# Designing a minibinder against FlgN

The target was the FlgN protein from Planctomycetota, or possibly one domain of it.

Target sequence: MSTQIDDALIELTCQLRNQYQELNEIVDQMLQESHFTVDQLSERIKGIKELESRLAPLRDDFRASNSVAPSVIRDPTDETIELVKNLLPKLAQLEKSTVEAANRLFPKIQESVRAVQMQRAYGSRSSSR

Starting binder: MSIIEAYEKYRRELDEALREAEERGEESEDLRELRRLSRLLRSILSVYEELEAFRRSPSYPSS

Everything said here about structure and binding was computed, not measured.

## I3V

The I3V variant was predicted to bind the target about as well as the starting design. In the binder's first helix, isoleucine had rested against target K85. Valine, one carbon smaller, kept that contact and added target Q119, so either branched side chain seemed to suit the spot. The starting design remained the parent, the best design so far.

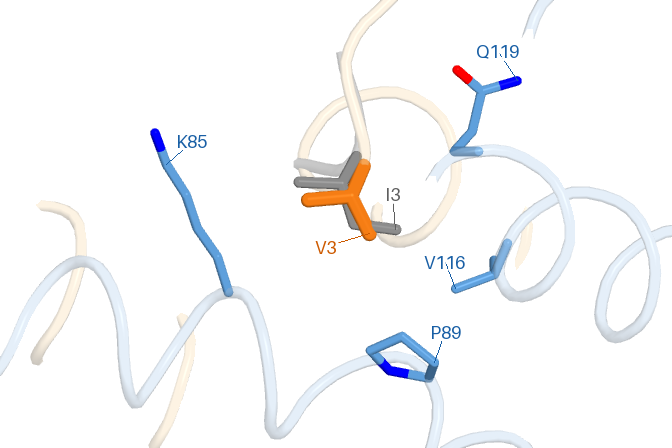
I3V near target K85 and Q119, with the old side chain gray (old binder overlaid on the new pose), the new one orange and target residues blue. Only one of the repeated predictions is pictured each time, with dashes for its possible hydrogen bonds; the text counts only contacts that most of the models share.

## V47I

Predicted binding with V47I held, and the parent stayed. This valine in the binder's second helix lay against target Y20 and E52. Isoleucine also reached target I48 and K49, but touching more of the target brought no evident benefit.

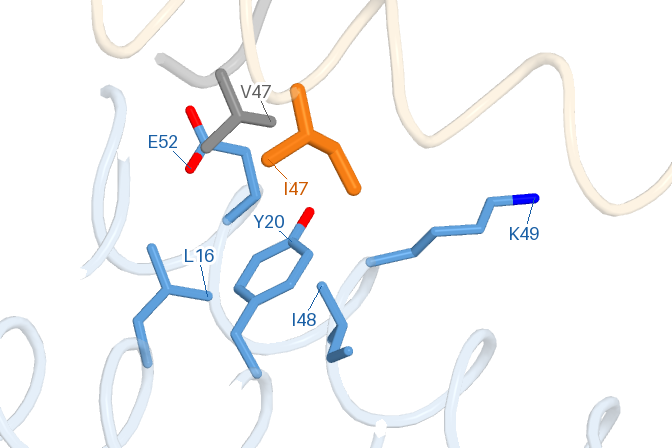
V47I among target Y20, I48, K49 and E52.

## Y48D, S59F and Y60R

Y48D, S59F and Y60R were worth a look, because together they severely impaired predicted binding. In the second helix, aspartate kept target V84 but lost the tyrosine's contact with I81. In the binder's tail, phenylalanine gave up the serine's hydrogen bonds to the backbone of target S67 and A69, while arginine replaced none of the tyrosine's bonds to target R74 and D78. Any of these losses could have mattered, and the candidate was dropped.

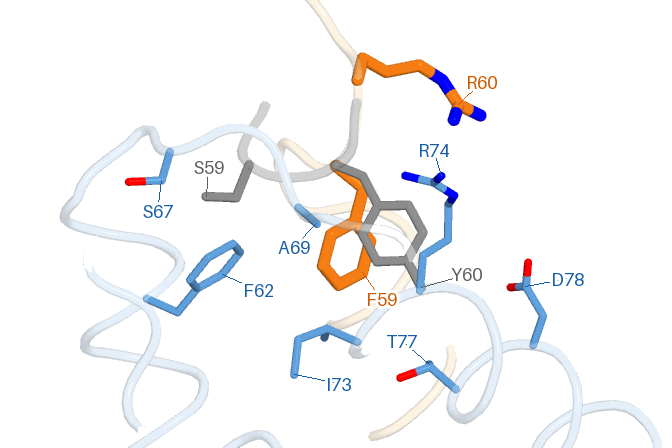
S59F and Y60R near target F62, A69, R74 and D78.

## Y10L

Honestly, the Y10L mutant looked like an improvement in the predictions, and it became the parent. The tyrosine, in the first helix, had touched target A92 and hydrogen-bonded to E95. Leucine lay against target S112, V113 and V116 instead. Binder E13 and L14 gained target I109 and F106, while binder R11 lost its salt bridge to E95. A nonpolar side chain beside the target's valines apparently helped the helix settle on a better surface.

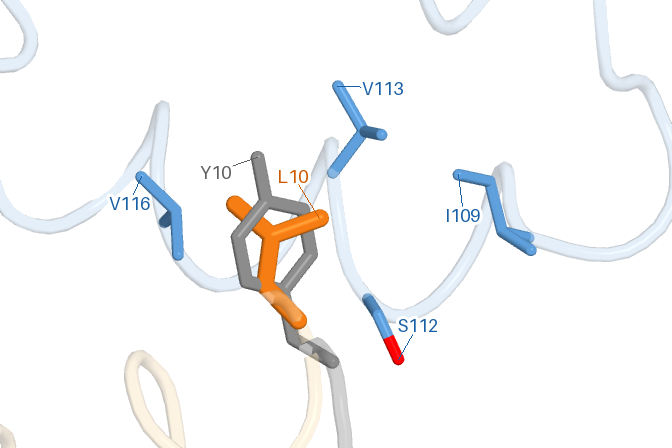
Y10L by target S112, V113 and V116, with the old binder overlaid on the new pose.

## K9F, L31V and E33A

When K9F, L31V and E33A were made, the binder was expected to bind far worse, so the parent stayed. Phenylalanine lost the lysine's faint contact with target S112. In the second helix, L31 had rested on target L105 and F106, whereas the shorter valine only grazed L105. Alanine removed a negative charge near target E95, which should have been welcome. Lost hydrophobic packing was a plausible cause, though no change was tested alone.

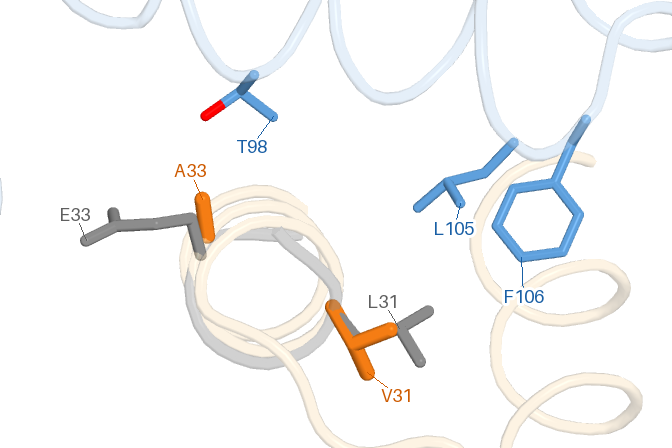
L31V and E33A near target T98, L105 and F106.

## K9S, I44N and V47I

The next candidate carried K9S, I44N and V47I, and the computed outcome for binding was a steep decline. Serine made no lasting target contact, and isoleucine at 47 touched the same residues as valine. Binder I44 had lain against target L87, but asparagine hydrogen-bonded to target Y20 instead. Since V47I had been neutral earlier, a polar group in this greasy stretch was a reasonable suspect, although K9S could not be excluded. None was kept.

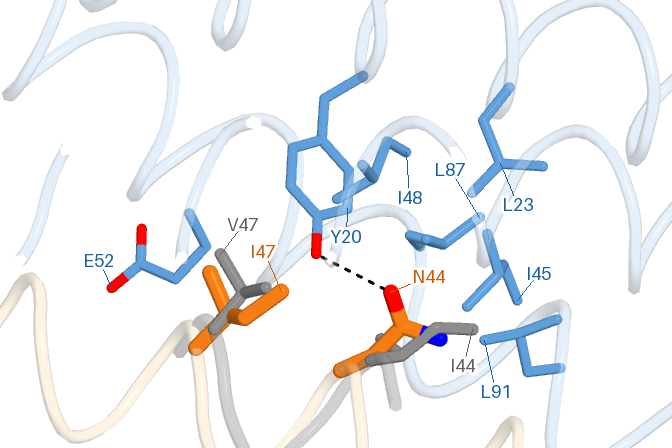
I44N and V47I near target Y20, E52 and L87.

## I3V, Y7F and E33K

The variant with I3V, Y7F and E33K was predicted to bind better, and all three passed into the new parent. Valine added target K85 and L88 to the isoleucine's contacts with P89 and Q119. Phenylalanine lost the tyrosine's hydrogen bond to the backbone of target L88, yet kept L88, A92 and V116 and gained P89 and Q119. Lysine removed the like-charge pairing with target E95 and rested on T98. Closer packing and less repulsion were both plausible, but the credit could not be divided.

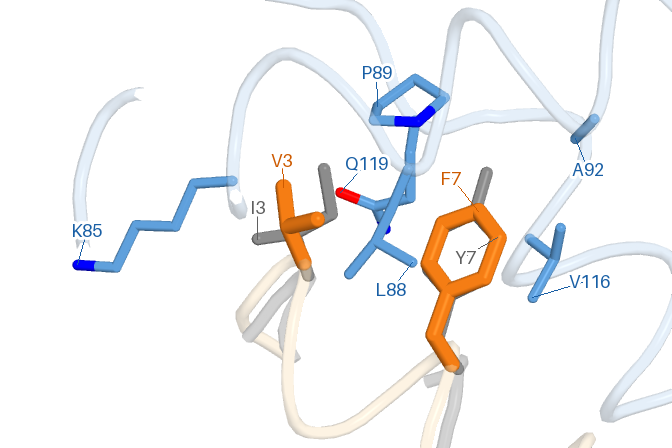
Y7F and I3V among target L88, P89, A92, V116 and Q119.

## D30A

Predicted binding with D30A worsened sharply, and the change was discarded. The aspartate, in the binder's second helix, had touched target A101, while alanine merely brushed T98. Farther away, binder A6 and F7 lost target Q119, and F7 also lost P89. The small local difference did not explain so large a drop.

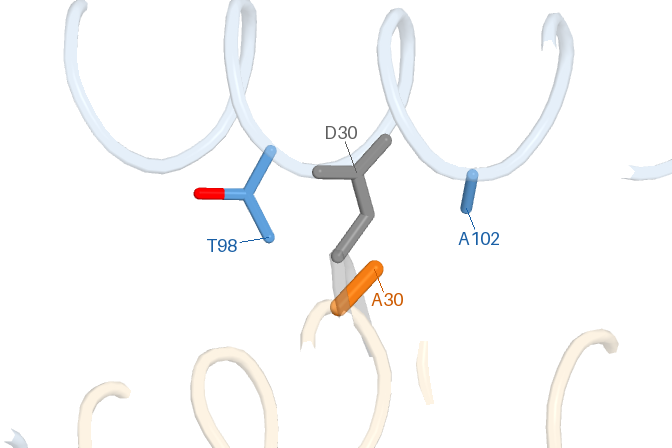
D30A near target T98 and A102, with the old binder overlaid on the new pose.

## A21S, L34Y and F54I

A21S, L34Y and F54I deserved a look, because the combination greatly impaired predicted binding. In the parent, binder A21 met target F106, L34 met T98 and A102, and F54 sat among R59, F62, R63 and I73. The changes added polarity at the first site, added bulk at the second and removed a ring from the third. No reliable pose emerged, so the new contacts were unknown. The parent stayed.

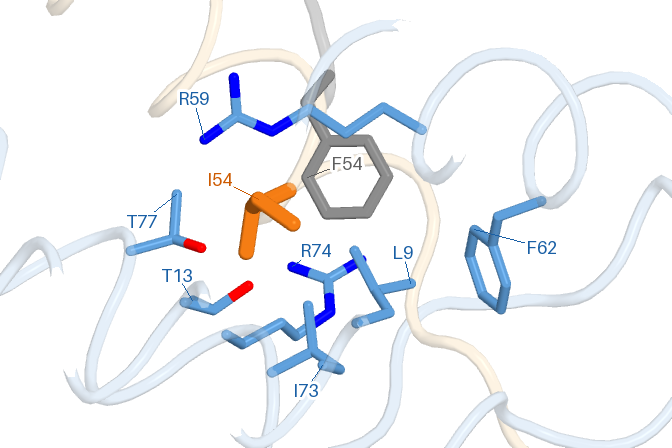
F54I near target R59, F62 and I73, with the variant overlaid on the parent's pose.

## R36H

Frankly, the R36H mutant looked like a wash in the predictions and was not adopted. In the second helix, arginine's salt bridge with target E95 gave way to a histidine hydrogen bond with target S42. Either the new bond compensated or the bridge had contributed little.

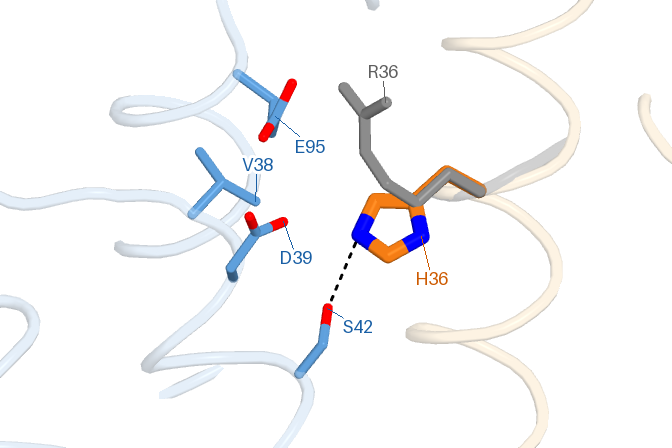
R36H near target S42 and E95.

## E20W

When E20W was made, the binder was expected to bind worse, and the parent stayed. This glutamate in the first helix had formed a salt bridge with target K108. Tryptophan leaned on target L105 instead, and contacts rearranged as far away as binder F7, which lost target P89. The extra hydrophobic surface apparently did not repay those losses.

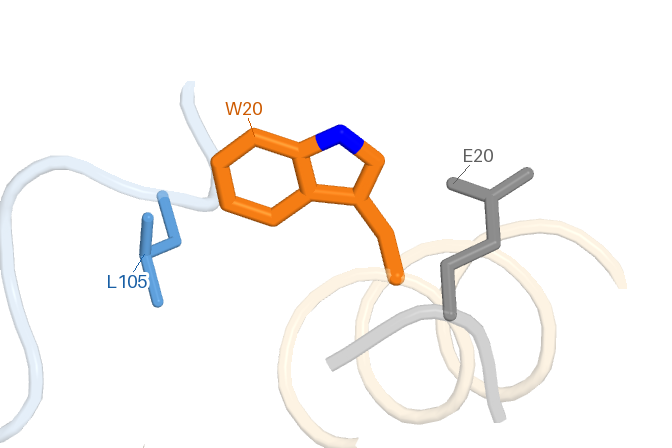
E20W beside target L105, with the old binder overlaid on the new pose.

## V3I

With V3I, the outcome for predicted binding was essentially no change, so valine stayed. Isoleucine kept target L88, P89 and Q119 and let go of K85. Because undoing I3V cost so little, the earlier three-change gain probably came from Y7F, E33K or both.

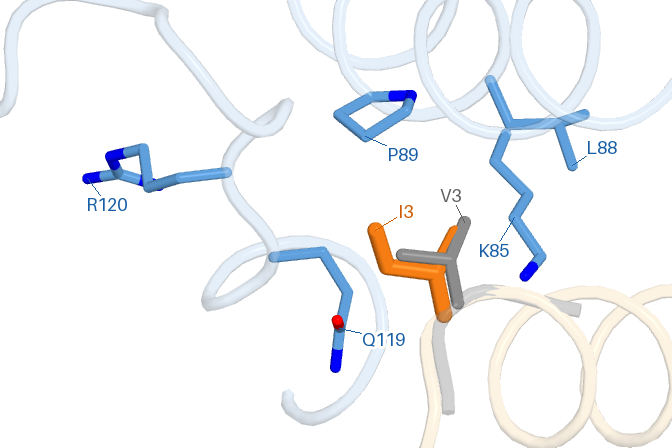
V3I near target K85, L88, P89 and Q119.

## L34F

The L34F variant was predicted to bind worse and was set aside. Phenylalanine kept the leucine's contacts with target T98 and A102 and added A101, L105 and F106. However, binder E20 lost its salt bridge to target K108, and binder A21 lost F106. The larger ring may have displaced the neighbouring helix, gaining contacts at its expense.

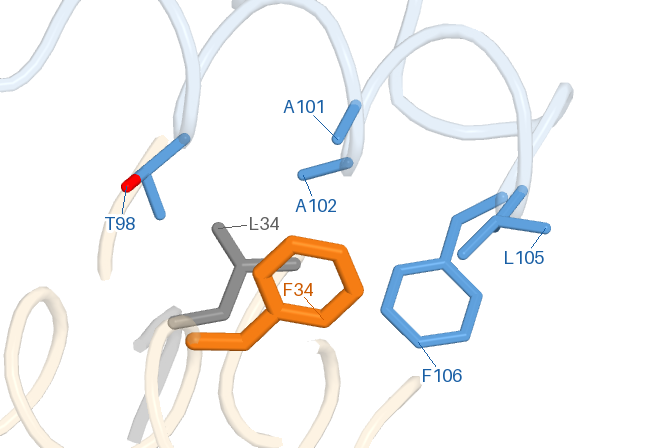
L34F among target T98, A101, A102, L105 and F106.

## K9E, V47E and F54Y

Predicted binding with K9E, V47E and F54Y worsened greatly, and none was kept. Glutamate at 9 lost target S112. Glutamate at 47 lost target Y20 and placed a negative charge beside target E52. Tyrosine at 54 exchanged target F62 for T77. Charge repulsion was an obvious candidate for the damage, but its share could not be separated from the others.

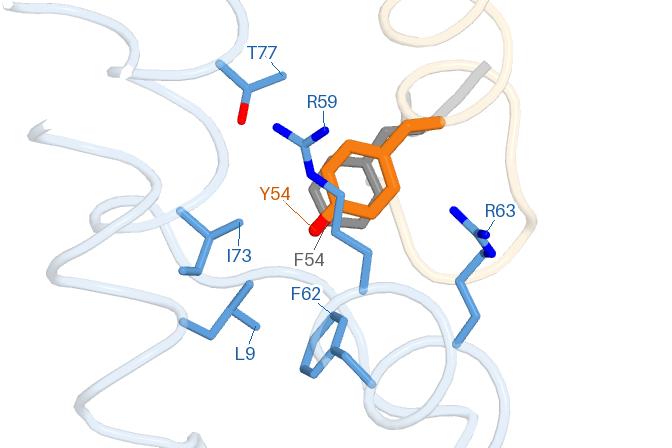
F54Y among target R59, F62, R63, I73 and T77.

## I4L, F7L and E13K

I4L, F7L and E13K merited a look, because together they badly impaired predicted binding. All lay in the binder's first helix. Leucine at 4 lost target K85, and leucine at 7 kept only L88 from the ring's broad footprint. Lysine gave up the glutamate's contact with target I109 and its hydrogen bond to S112. The pose shifted, suggesting that these residues had jointly held the helix in place. The parent stayed.

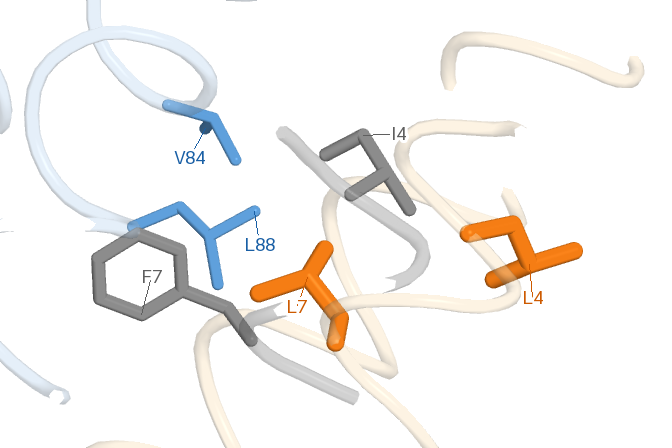
F7L and I4L near target V84 and L88, with the old binder overlaid on the new pose.

## L10Y

Honestly, the L10Y mutant looked like a step backward in the predictions, so leucine stayed. Tyrosine regained its hydrogen bond to target E95, and binder R11 regained its salt bridge there. But position 10 lost target V116, and binder V3, I4 and A6 each lost a contact. As before, bonding to E95 seemed a poor trade for the fit that leucine allowed.

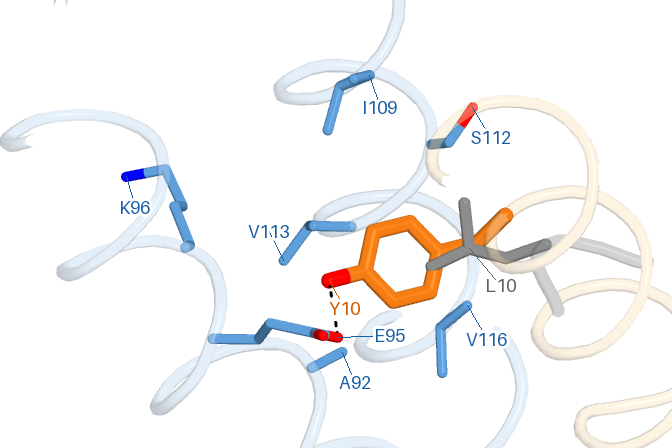
L10Y near target A92, E95, V113 and V116.

## E50H

When E50H was made, the binder was expected to bind about equally well. The glutamate, in the second helix, had only skimmed target E52 and R59, while histidine hydrogen-bonded to E52. A bond at such a marginal position was apparently worth little, and the parent stayed.

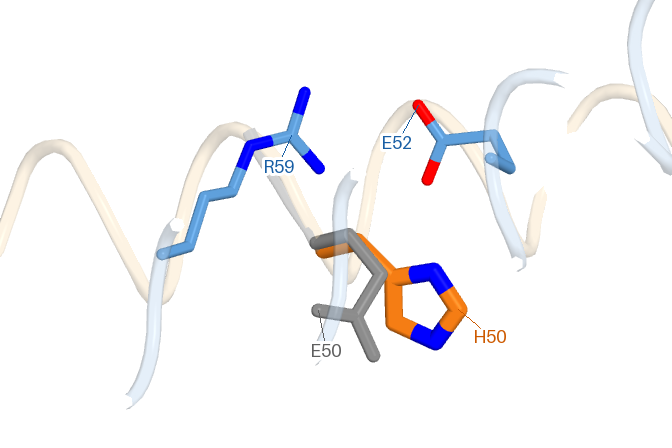
E50H near target E52 and R59.

## M1Y, L10Q and E50N

Another candidate combined M1Y, L10Q and E50N, and the computed outcome for binding was a decline. Tyrosine lost the terminal methionine's faint contacts with target A115 and Q119, and asparagine hydrogen-bonded to target E52. Glutamine left target S112, V113 and V116 for A92 and a hydrogen bond to E95. That echoed tyrosine at position 10, making L10Q the likeliest cause, though it was not isolated. None was kept.

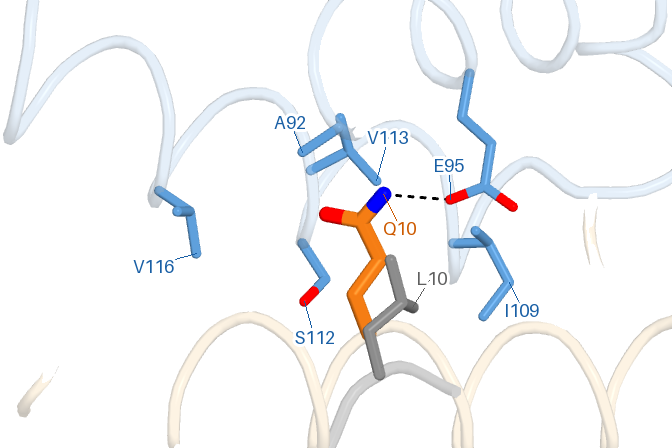
L10Q near target A92, E95, V113 and V116.

## L45N, E52F and F54E

The variant with L45N, E52F and F54E was predicted to bind far worse and was dropped. Binder L45 and E52 had only grazed target L88 and I81, respectively, whereas F54 had been nestled among target R59, F62, R63 and I73. Replacing that ring with a charge may have been costly, but without a trustworthy pose the new contacts could not be read.

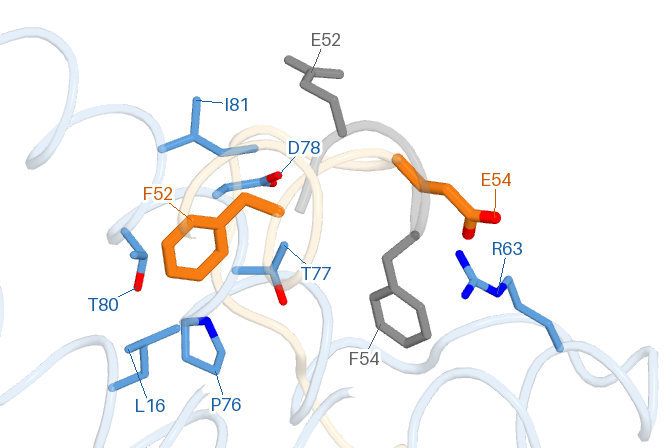
F54E and E52F near target R63, T77 and I81, with the variant overlaid on the parent's pose.

## What the predictions favored

The best design overall carried I3V, Y7F, Y10L and E33K. It was predicted to bind better than the start, with a confidently modelled interface.

Final binder: MSVIEAFEKLRRELDEALREAEERGEESEDLRKLRRLSRLLRSILSVYEELEAFRRSPSYPSS

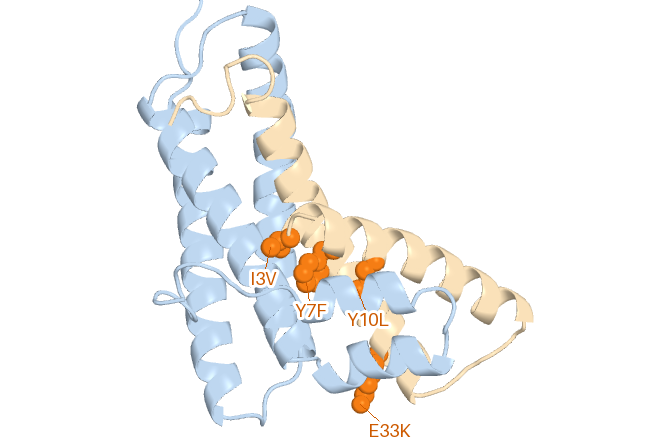
The final complex, with the target pale blue, the binder pale orange and side chains that differ from the start as orange spheres.

On the binder's first helix, the predictions favored leucine at 10, against target V113 and V116, and an acid at 20, opposite target K108. Position 3 accepted valine or isoleucine. Phenylalanine at 7, spanning target L88 to Q119, and lysine at 33 in the second helix were favored as a pair.

The second helix did better with aspartate than alanine at 30, and with leucine than phenylalanine at 34. It accepted valine or isoleucine at 47, and histidine at 36 or 50. Binder L31, I44, Y48 and F54 supplied hydrophobic packing that seemed worth preserving, although each was changed only in combination.

The predictions argued against polar side chains at 10 that turned toward target E95, and against extra bulk at 20 or 34. Less directly, they argued against a polar group at 44, an acid at 47 and losing phenylalanine at 54. They favored nonpolar side chains sized to let both helices sit on the target together, over an additional contact or hydrogen bond at any one position.